Fitting a nanobody to a YolD-like protein

How can a binder cover a surface that is both greasy and charged? The target, a YolD-like protein from Brevibacillus, presents a largely helical site where aromatic rings lie close to acidic side chains. Rings favor shelter from water, while carboxylates are costly to bury without polar partners. All structures and binding outcomes here are computer predictions, not measurements.

Target sequence: MARESSQEAEYPAAGSMAAFVERPVVAEDDFGEMCFRIYDSTQYSYPIHIKWFEKAAGVYGTVNGAWGLVREIDVEHYSVKLVNQDDSRWIRVKDIVSVTK

Starting nanobody: QVQLQESGGGLVQPGGSLRLSCAASGFTLSDYLMRWYRQAPGEEREFVAFIFEKMGVINYADSVKGRFTISRDNGKNTLYLQMNSLKPEDTAVYFCVATLPGMRLSWGQGTQVTVSS

Computed backbone of the complex, before any changes:
């Protein structure tokens, strides 16, 4: 199994330039509530929908989203592990733009 | 029964300092999102700071960064707001708020801070 090049993984799909946005602004108060929702979901074992920003080039990137269970919270690296049937990924807390139930 | 009691407000000159306290009962404050809000006359409530120990995060409104420090004493189940370099625009009623399971909010009664020369 070969690991994908990090340089190529940073570029968006060809032809998607219209989908690029600057990092969305998250209100300071909303950030606290997002963090609590994530933690609460781990205590009561319910799925949540997380949207997060993925940097692509300069200040631009995409907003992606997925449903899943948060299986791990890494406080030292400020990251959460979102898991569903299709995928398992670490998301940096600073990149999260919304959390909904 | 969840209860929050704020104290420590008062009248202070510009550049002065105050420390607000919020004694919590009916829950362990380190388990939940704890916040300070403030409200000046005729204005909407404004976020000031939060601490959420379980995720190791603390944050402040831009208007208070570097001047205010949120903290807690888990042994006393008490939340604090240390306010330094106070300005007239910091004049407001300050509220302690807990976010509980189900995203329910519990508010304290508020404590008045007045910054005036």
């Amino acid at each position: 199994m070969a690991r994908e090049s990090s340089q190529e993984a940073e570029y968006p799909a060809a032809g998607s330039m219209a989908a690029f946005v600057e990092r969305p602004v998250v209100a300071e108060d909303d950030f606290g509530e997002m963090c609590f929702r994530i933690y609460d979901s781990t205590q009561y074992s319910y799925p949540i929908h997380i949207k997060w920003f993925e940097k692509a080039a300069g200040v631009y990137g995409t907003v992606n989203g997925a449903w899943g269970l948060v299986r791990e919270i890494d406080v030292e690296h400020y990251s959460v592990k979102l898991v569903n049937q299709d995928d398992s990924r670490w998301i940096r807390v600073k990149d999260i733009v919304s959390v909904t139930k | 029964q969840v209860q929050l009691q704020e104290s420590g407000g008062g009248l202070v000159q510009p550049g002065g300092s105050l420390r607000l306290s919020c004694a919590a009962s009916g829950f362990t404050l380190s388990d939940y999102l704890m916040r300070w809000y403030r409200q000046a006359p005729g204005e909407e409530r404004e976020f000031v700071a939060f601490i959420f120990e379980k995720m190791g995060v603390i944050n402040y409104a831009d208007s208070v960064k570097g001047r205010f420090t949120i903290s807690r004493d888990n042994g006393k189940n008490t939340l604090y707001l240390q306010m330094n370099s106070l300005k007239p625009e910091d004049t407001a009623v300050y509220f302690c708020v807990a976010t509980l399971p189900g995203m329910r909010l519990s508010w304290g009664q508020g404590t008045q801070v007045t910054v005036s020369s």

Residues are numbered sequentially along each chain, without an antibody numbering scheme. Every mutation is in the binder, and each candidate is built from and compared with the reference, the best design so far.

Candidate 1 combines R35K and G102H. In CDR1, Arg35 forms salt bridges with target Asp29 and Glu33; in CDR3, Gly102 has no steady contact. True or false: this pair strengthens predicted binding.

Result: False; it is essentially unchanged, and the reference stays. Lys35 keeps the salt bridges, while His102 makes a backbone hydrogen bond to target Asp40 and touches target Tyr44. These added contacts bring no evident net gain.

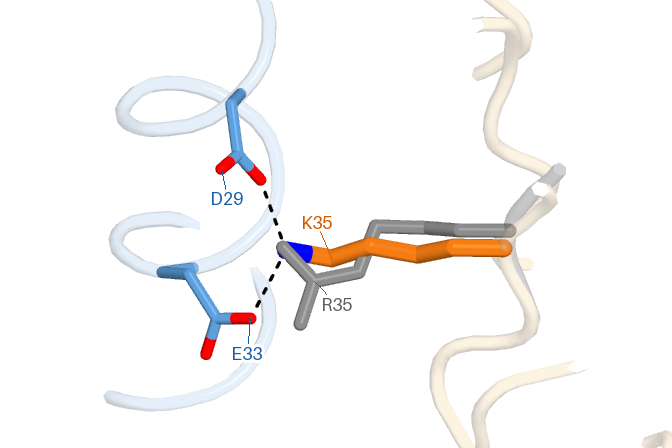
R35K beside target Asp29 and Glu33, with the old side chain gray, the new one orange and target residues blue. These views use one predicted model apiece and draw its polar contacts as dashes; the text counts only contacts that most of the models share.

Candidate 2 pairs R35K with V57F. Arg35 bridges the same target acids, and Val57 in CDR2 rests on target Cys35. In which direction, if any, does modelled binding change?

Result: Downward, so both mutations are dropped. Phe57 extends to target Tyr78 and Val93, but Lys35 bridges only to target Glu33. The bulky ring may disturb the fit near target Asp29, though its effect is not isolated.

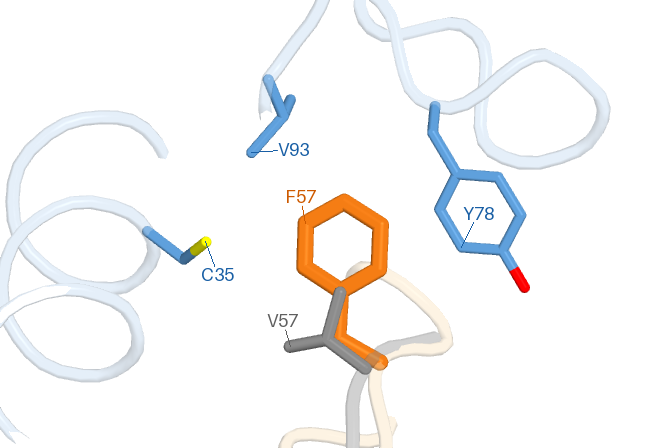
V57F with target Cys35, Tyr78 and Val93.

Candidate 3 carries G102H and L105H. Neither Gly102 nor Leu105, both in CDR3, steadily touches the target. Which way do these mutations push predicted binding?

Result: Upward, and this candidate becomes the reference. His105 hydrogen-bonds to target Glu33, while His102 only grazes target Asp40. Binder Thr99 also gains a hydrogen bond to Glu33, and binder Pro101 meets target Tyr44. Histidine can offer a carboxylate a hydrogen bond that leucine cannot, a plausible benefit, although the credit belongs to the pair.

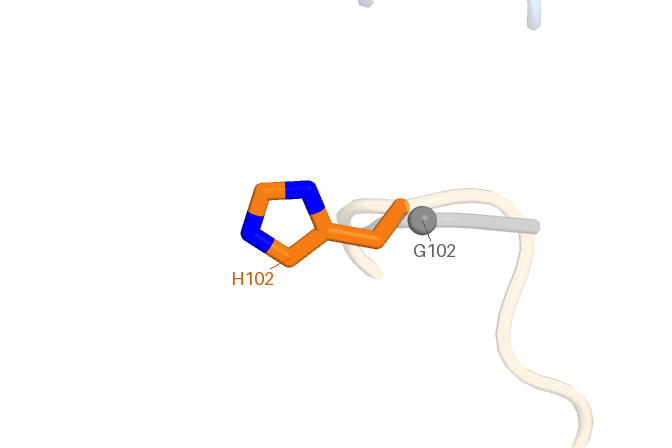
G102H, with no target residue near enough to be drawn.

Candidate 4 makes R35K alone. Arg35 forms salt bridges with target Asp29 and Glu33 and also presses against the latter. Does lysine give better predicted affinity than the reference has?

Result: Yes, and Lys35 is carried forward. The salt bridges survive, and binder Thr99 and His105 now nestle against target Glu33. Lysine's smaller tip probably leaves these neighbors more room. The benefit may depend on His105, which the earlier lysine candidates lacked.

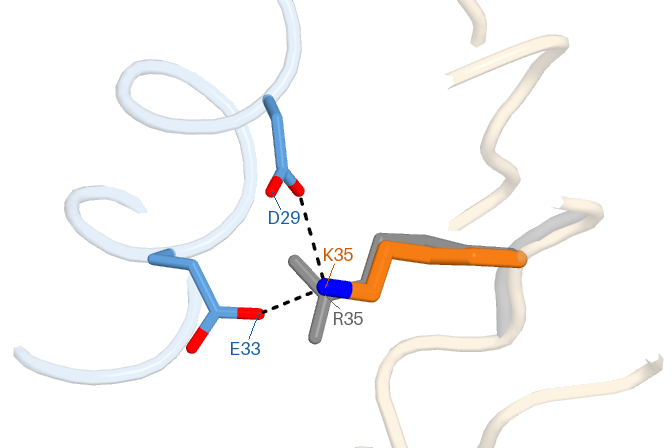
R35K with target Asp29 and Glu33.

Candidate 5 introduces L33I in CDR1, where Leu33 lies against target Gly32, Glu33 and Phe36. Is the effect on computed affinity positive, negative or null?

Result: Strongly negative, and Leu33 stays. No reliable bound arrangement emerges, so there are no new contacts to inspect. Isoleucine is as large as leucine but branches nearer the backbone, suggesting that shape matters against this stretch of helix.

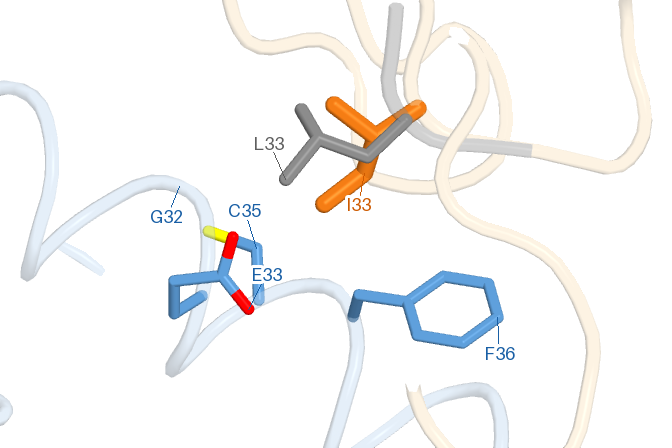
L33I with target Gly32, Glu33, Cys35 and Phe36.

Candidate 6 makes F52Y and M55T in CDR2. Phe52 contacts target Cys35, Phe36 and Tyr39, while Met55 reaches target Cys35, Ile38 and Ile73. Statement: this pair would impair predicted recognition. True?

Result: True, severely, and the reference stands. Tyr52 keeps the old ring's partners, but Thr55 loses methionine's and merely brushes target Tyr78. Threonine is probably too short and polar for this hydrophobic patch, though tyrosine's hydroxyl may also carry a cost.

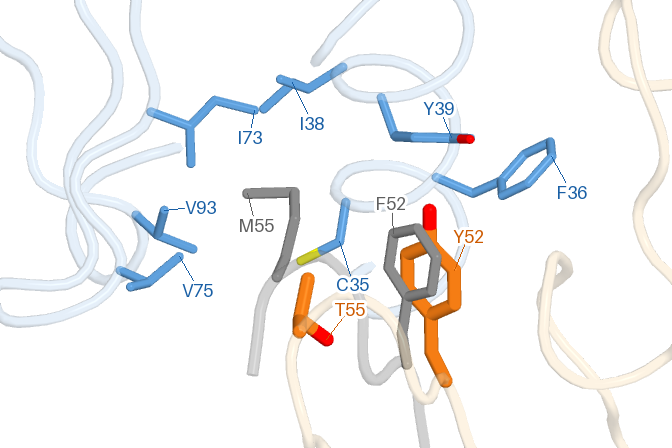
M55T and F52Y with target residues including Cys35, Phe36, Ile38, Tyr39 and Ile73.

Candidate 7 joins L33F with N59D. Leu33 covers target Gly32, Glu33 and Phe36, and in the reference Asn59 of CDR2 hydrogen-bonds to target Glu28. True or false: these mutations strengthen modelled binding.

Result: False; it becomes far weaker, with no trustworthy placement of the binder, and both are discarded. Phenylalanine may crowd the helix, while aspartate would put a negative charge beside target Glu28. Either could be responsible.

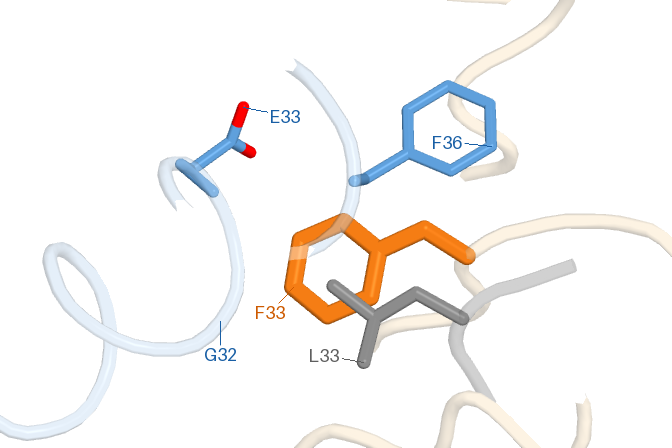
L33F with target Gly32, Glu33 and Phe36.

Candidate 8 makes L29S in CDR1, where Leu29 has no lasting contact with the target. What is the direction of any change in predicted binding?

Result: There is no clear change, and Leu29 is retained. Ser29 also stays off the target, which probably explains why a small polar residue serves about as well as a larger greasy one.

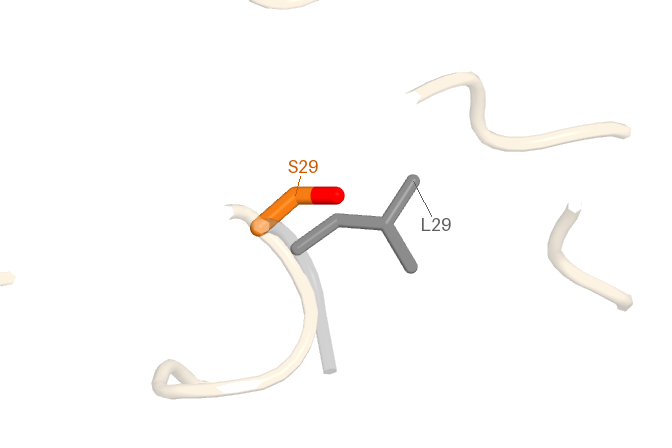
L29S, with no target residue within drawing range.

Candidate 9 introduces M55W. Met55 sits against target Cys35, Ile38 and Ile73. In which direction does tryptophan push computed binding?

Result: Nowhere; it stays about level, and the reference keeps Met55. Trp55 retains those partners and adds target Tyr39 and Tyr78. The patch seems to accept a large hydrophobic group, but broader contact does not guarantee a gain.

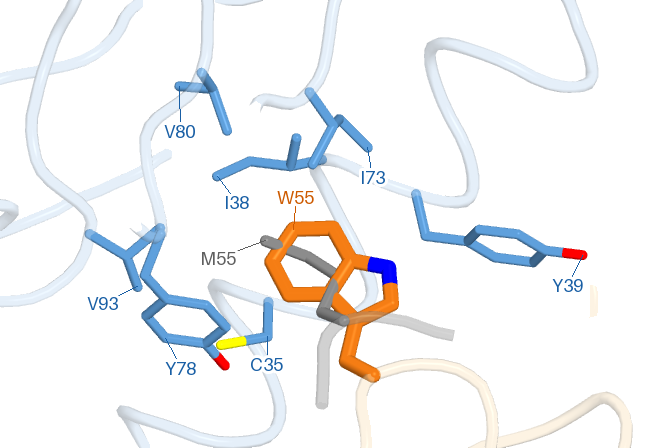
M55W with target residues including Cys35, Ile38, Tyr39, Ile73 and Tyr78.

Candidate 10 makes M103L in CDR3, where Met103 lies across target Glu33, Phe36 and Arg37. Does leucine give better predicted affinity than the reference has?

Result: No, poorer, so Met103 remains. Leu103 still touches target Phe36 and Arg37 but misses Glu33, and binder Pro101 loses target Tyr44. Methionine's longer, unbranched chain probably follows this surface more closely.

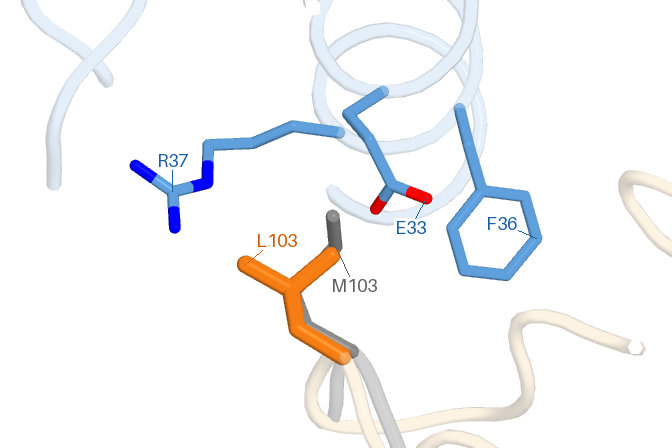
M103L with target Glu33, Phe36 and Arg37.

Candidate 11 combines T99F and H105N. Thr99 and His105 both hydrogen-bond to target Glu33, and Thr99 also touches target Phe36. Is the modelled effect on affinity positive, negative or null?

Result: Negative by a wide margin, and neither is kept. Phe99 touches the same target residues but cannot donate a side-chain hydrogen bond, and Asn105 makes no steady contact. Depriving the Glu33 carboxylate of these partners is a likely cause.

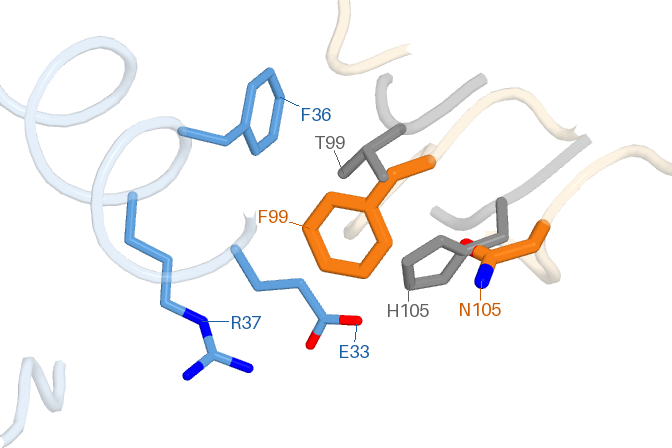
T99F and H105N with target Glu33, Phe36 and Arg37.

Candidate 12 carries K35R and N59Y. Lys35 bridges target Asp29 and Glu33, while Asn59 hydrogen-bonds to target Glu28. Statement: this pair would impair predicted recognition. True?

Result: True, and the reference is unchanged. Tyr59 lies against target Glu28 and Phe31 without the hydrogen bond. Arg35 keeps the salt bridges, but binder Leu33 and Thr99 lose close packing with target Glu33. Since arginine already fares worse than lysine in this setting, tyrosine's share is uncertain.

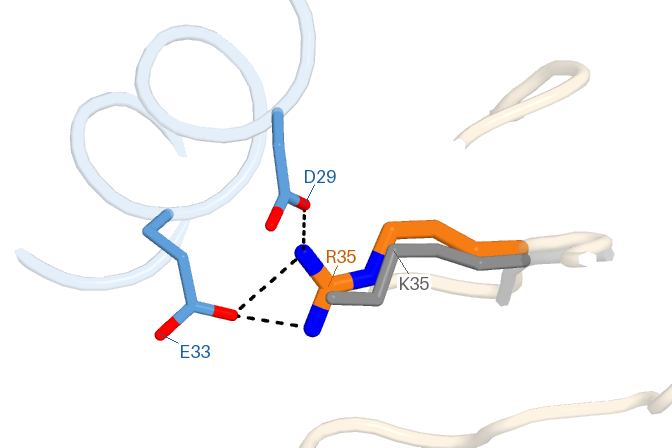
K35R with target Asp29 and Glu33.

Candidate 13 makes M55I and H105L. Met55 contacts target Cys35, Ile38 and Ile73, and His105 hydrogen-bonds to target Glu33. True or false: these mutations strengthen computed binding.

Result: False; it weakens greatly, and both are set aside. Ile55 keeps methionine's partners and adds target Val93, whereas Leu105 loses touch with the target. The missing histidine bond is the more visible explanation, but a cost from isoleucine's branching cannot be excluded.

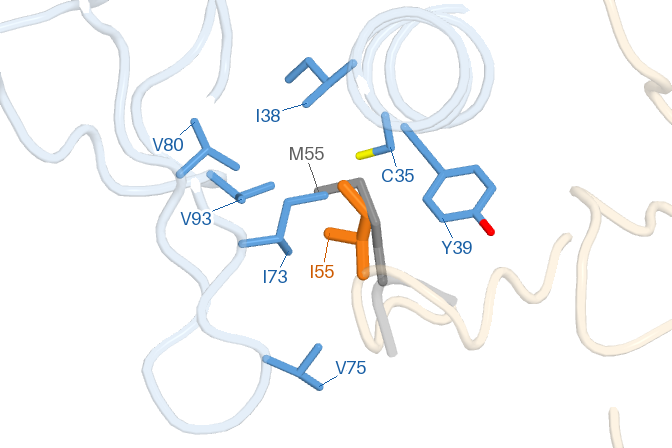
M55I with target residues including Cys35, Ile38, Ile73 and Val93.

Candidate 14 pairs K35R with M103G. Lys35 engages target Asp29 and Glu33, and Met103 spans target Glu33, Phe36 and Arg37. Which way, if either, does predicted binding move?

Result: Sharply downward, so the reference holds. Gly103 makes no steady contact, Arg35 bridges only to target Glu33, and binder Thr99 and His105 sit less snugly against that glutamate. Removing methionine's side chain probably compounds the drawback of arginine.

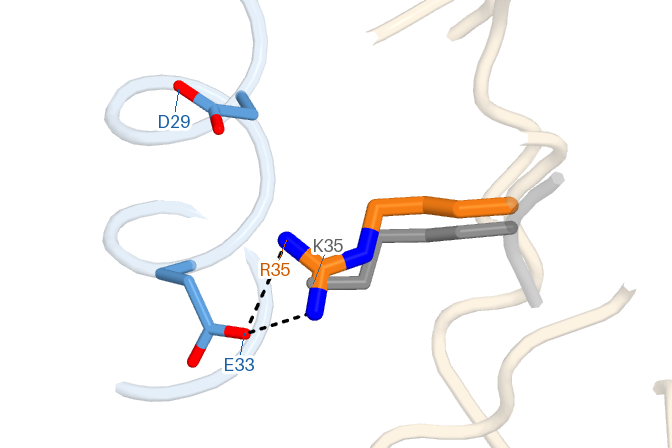
K35R beside target Asp29 and Glu33.

Candidate 15 combines V57I and P101G. In the reference, Val57 only skims target Phe31 and Cys35, and Pro101 rests on target Tyr44. In which direction does this pair push modelled binding?

Result: Upward, making this the new reference. Ile57 settles against target Cys35 and Tyr78, while Gly101 lightly touches target Phe36, Asp40 and Tyr44. Isoleucine may fill spare space without phenylalanine's bulk, and glycine may let CDR3 relax. Their contributions cannot be separated.

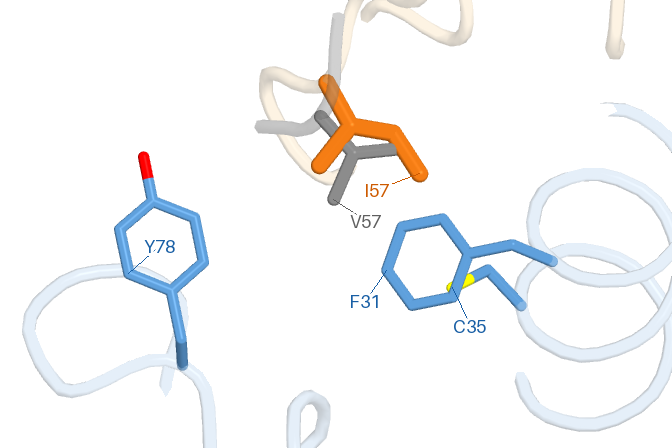
V57I with target Phe31, Cys35 and Tyr78.

Candidate 16 introduces F50R in CDR2, where Phe50 covers target Phe31 and Gly32. Does arginine give better predicted affinity than the reference has?

Result: No, far poorer, and Phe50 stays. Arg50 forms a salt bridge with target Glu28, but the binder shifts. Its Leu33 loses target Glu33 and Phe36, and its Lys35 loses the bridge to Glu33. The new charge pair apparently cannot make up for the ring and the disrupted central contacts.

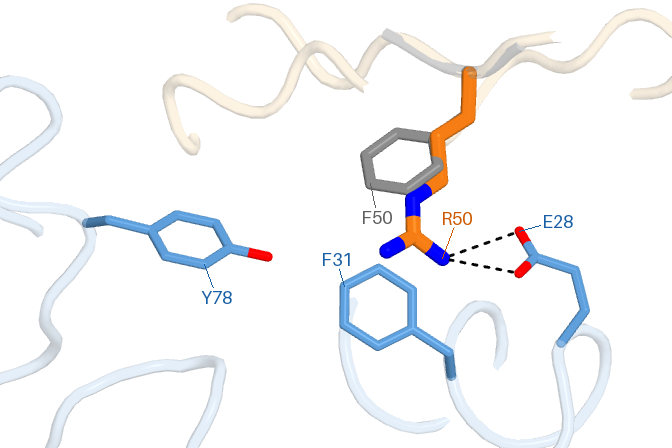
F50R with target Glu28, Phe31 and Tyr78, the old binder overlaid on the new pose.

Candidate 17 makes K35L and H102L. Lys35 bridges target Asp29 and Glu33, while His102 now touches target Tyr44 and makes a backbone hydrogen bond to target Asp40. Is the predicted effect on affinity positive, negative or null?

Result: Heavily negative, with no dependable bound structure, and neither mutation is adopted. Leucine at position 35 would leave the target's acids without their positive partner, a plausible cause, although H102L may contribute.

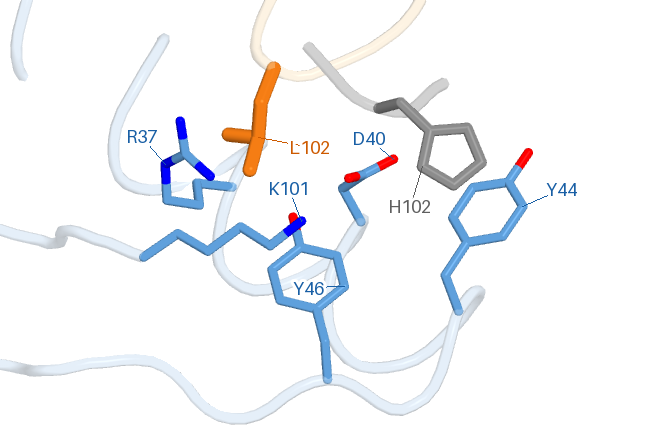
H102L overlaid on the earlier design's pose, with target residues including Arg37, Asp40 and Tyr44.

The best design overall is candidate 15, carrying R35K, V57I, P101G, G102H and L105H. Its interface is confidently modelled, and its predicted binding is far better than the starting nanobody's.

Final nanobody: QVQLQESGGGLVQPGGSLRLSCAASGFTLSDYLMKWYRQAPGEEREFVAFIFEKMGIINYADSVKGRFTISRDNGKNTLYLQMNSLKPEDTAVYFCVATLGHMRHSWGQGTQVTVSS

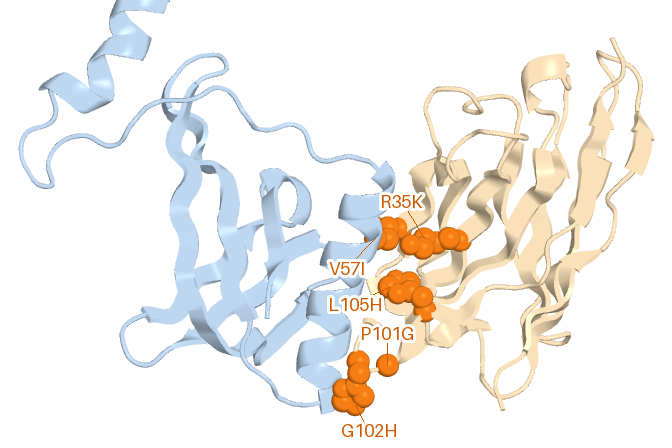
The final complex, with the target pale blue, the binder pale orange and side chains that differ from the start as orange spheres.

What does this target want from a binder? The predictions favor polar partners around target Asp29 and Glu33: a positive charge at binder position 35, preferably lysine when His105 is present, with hydrogen bonds to Glu33 from Thr99 and His105. Binder Tyr37 and Phe47 also meet Asp29, though neither is varied here.

Along the target helix from Phe31 to Tyr39, the predictions favor closely fitted hydrophobic side chains: binder Leu33, Phe50 and Met103, with Phe52 alongside. The target patch around Cys35, Ile73 and Tyr78 accepts methionine or tryptophan at binder position 55. Ile57 is favored together with Gly101, and binder His102 extends the interface to target Asp40 and Tyr44.

The predictions argue against reshaping binder Leu33, shortening Met103 or trading the ring at position 50 for a charge. With less certainty, because these mutations come in pairs, they also disfavor threonine at binder position 55, phenylalanine at 57, aspartate or tyrosine at 59, and any change that strips target Glu33 of its polar partners.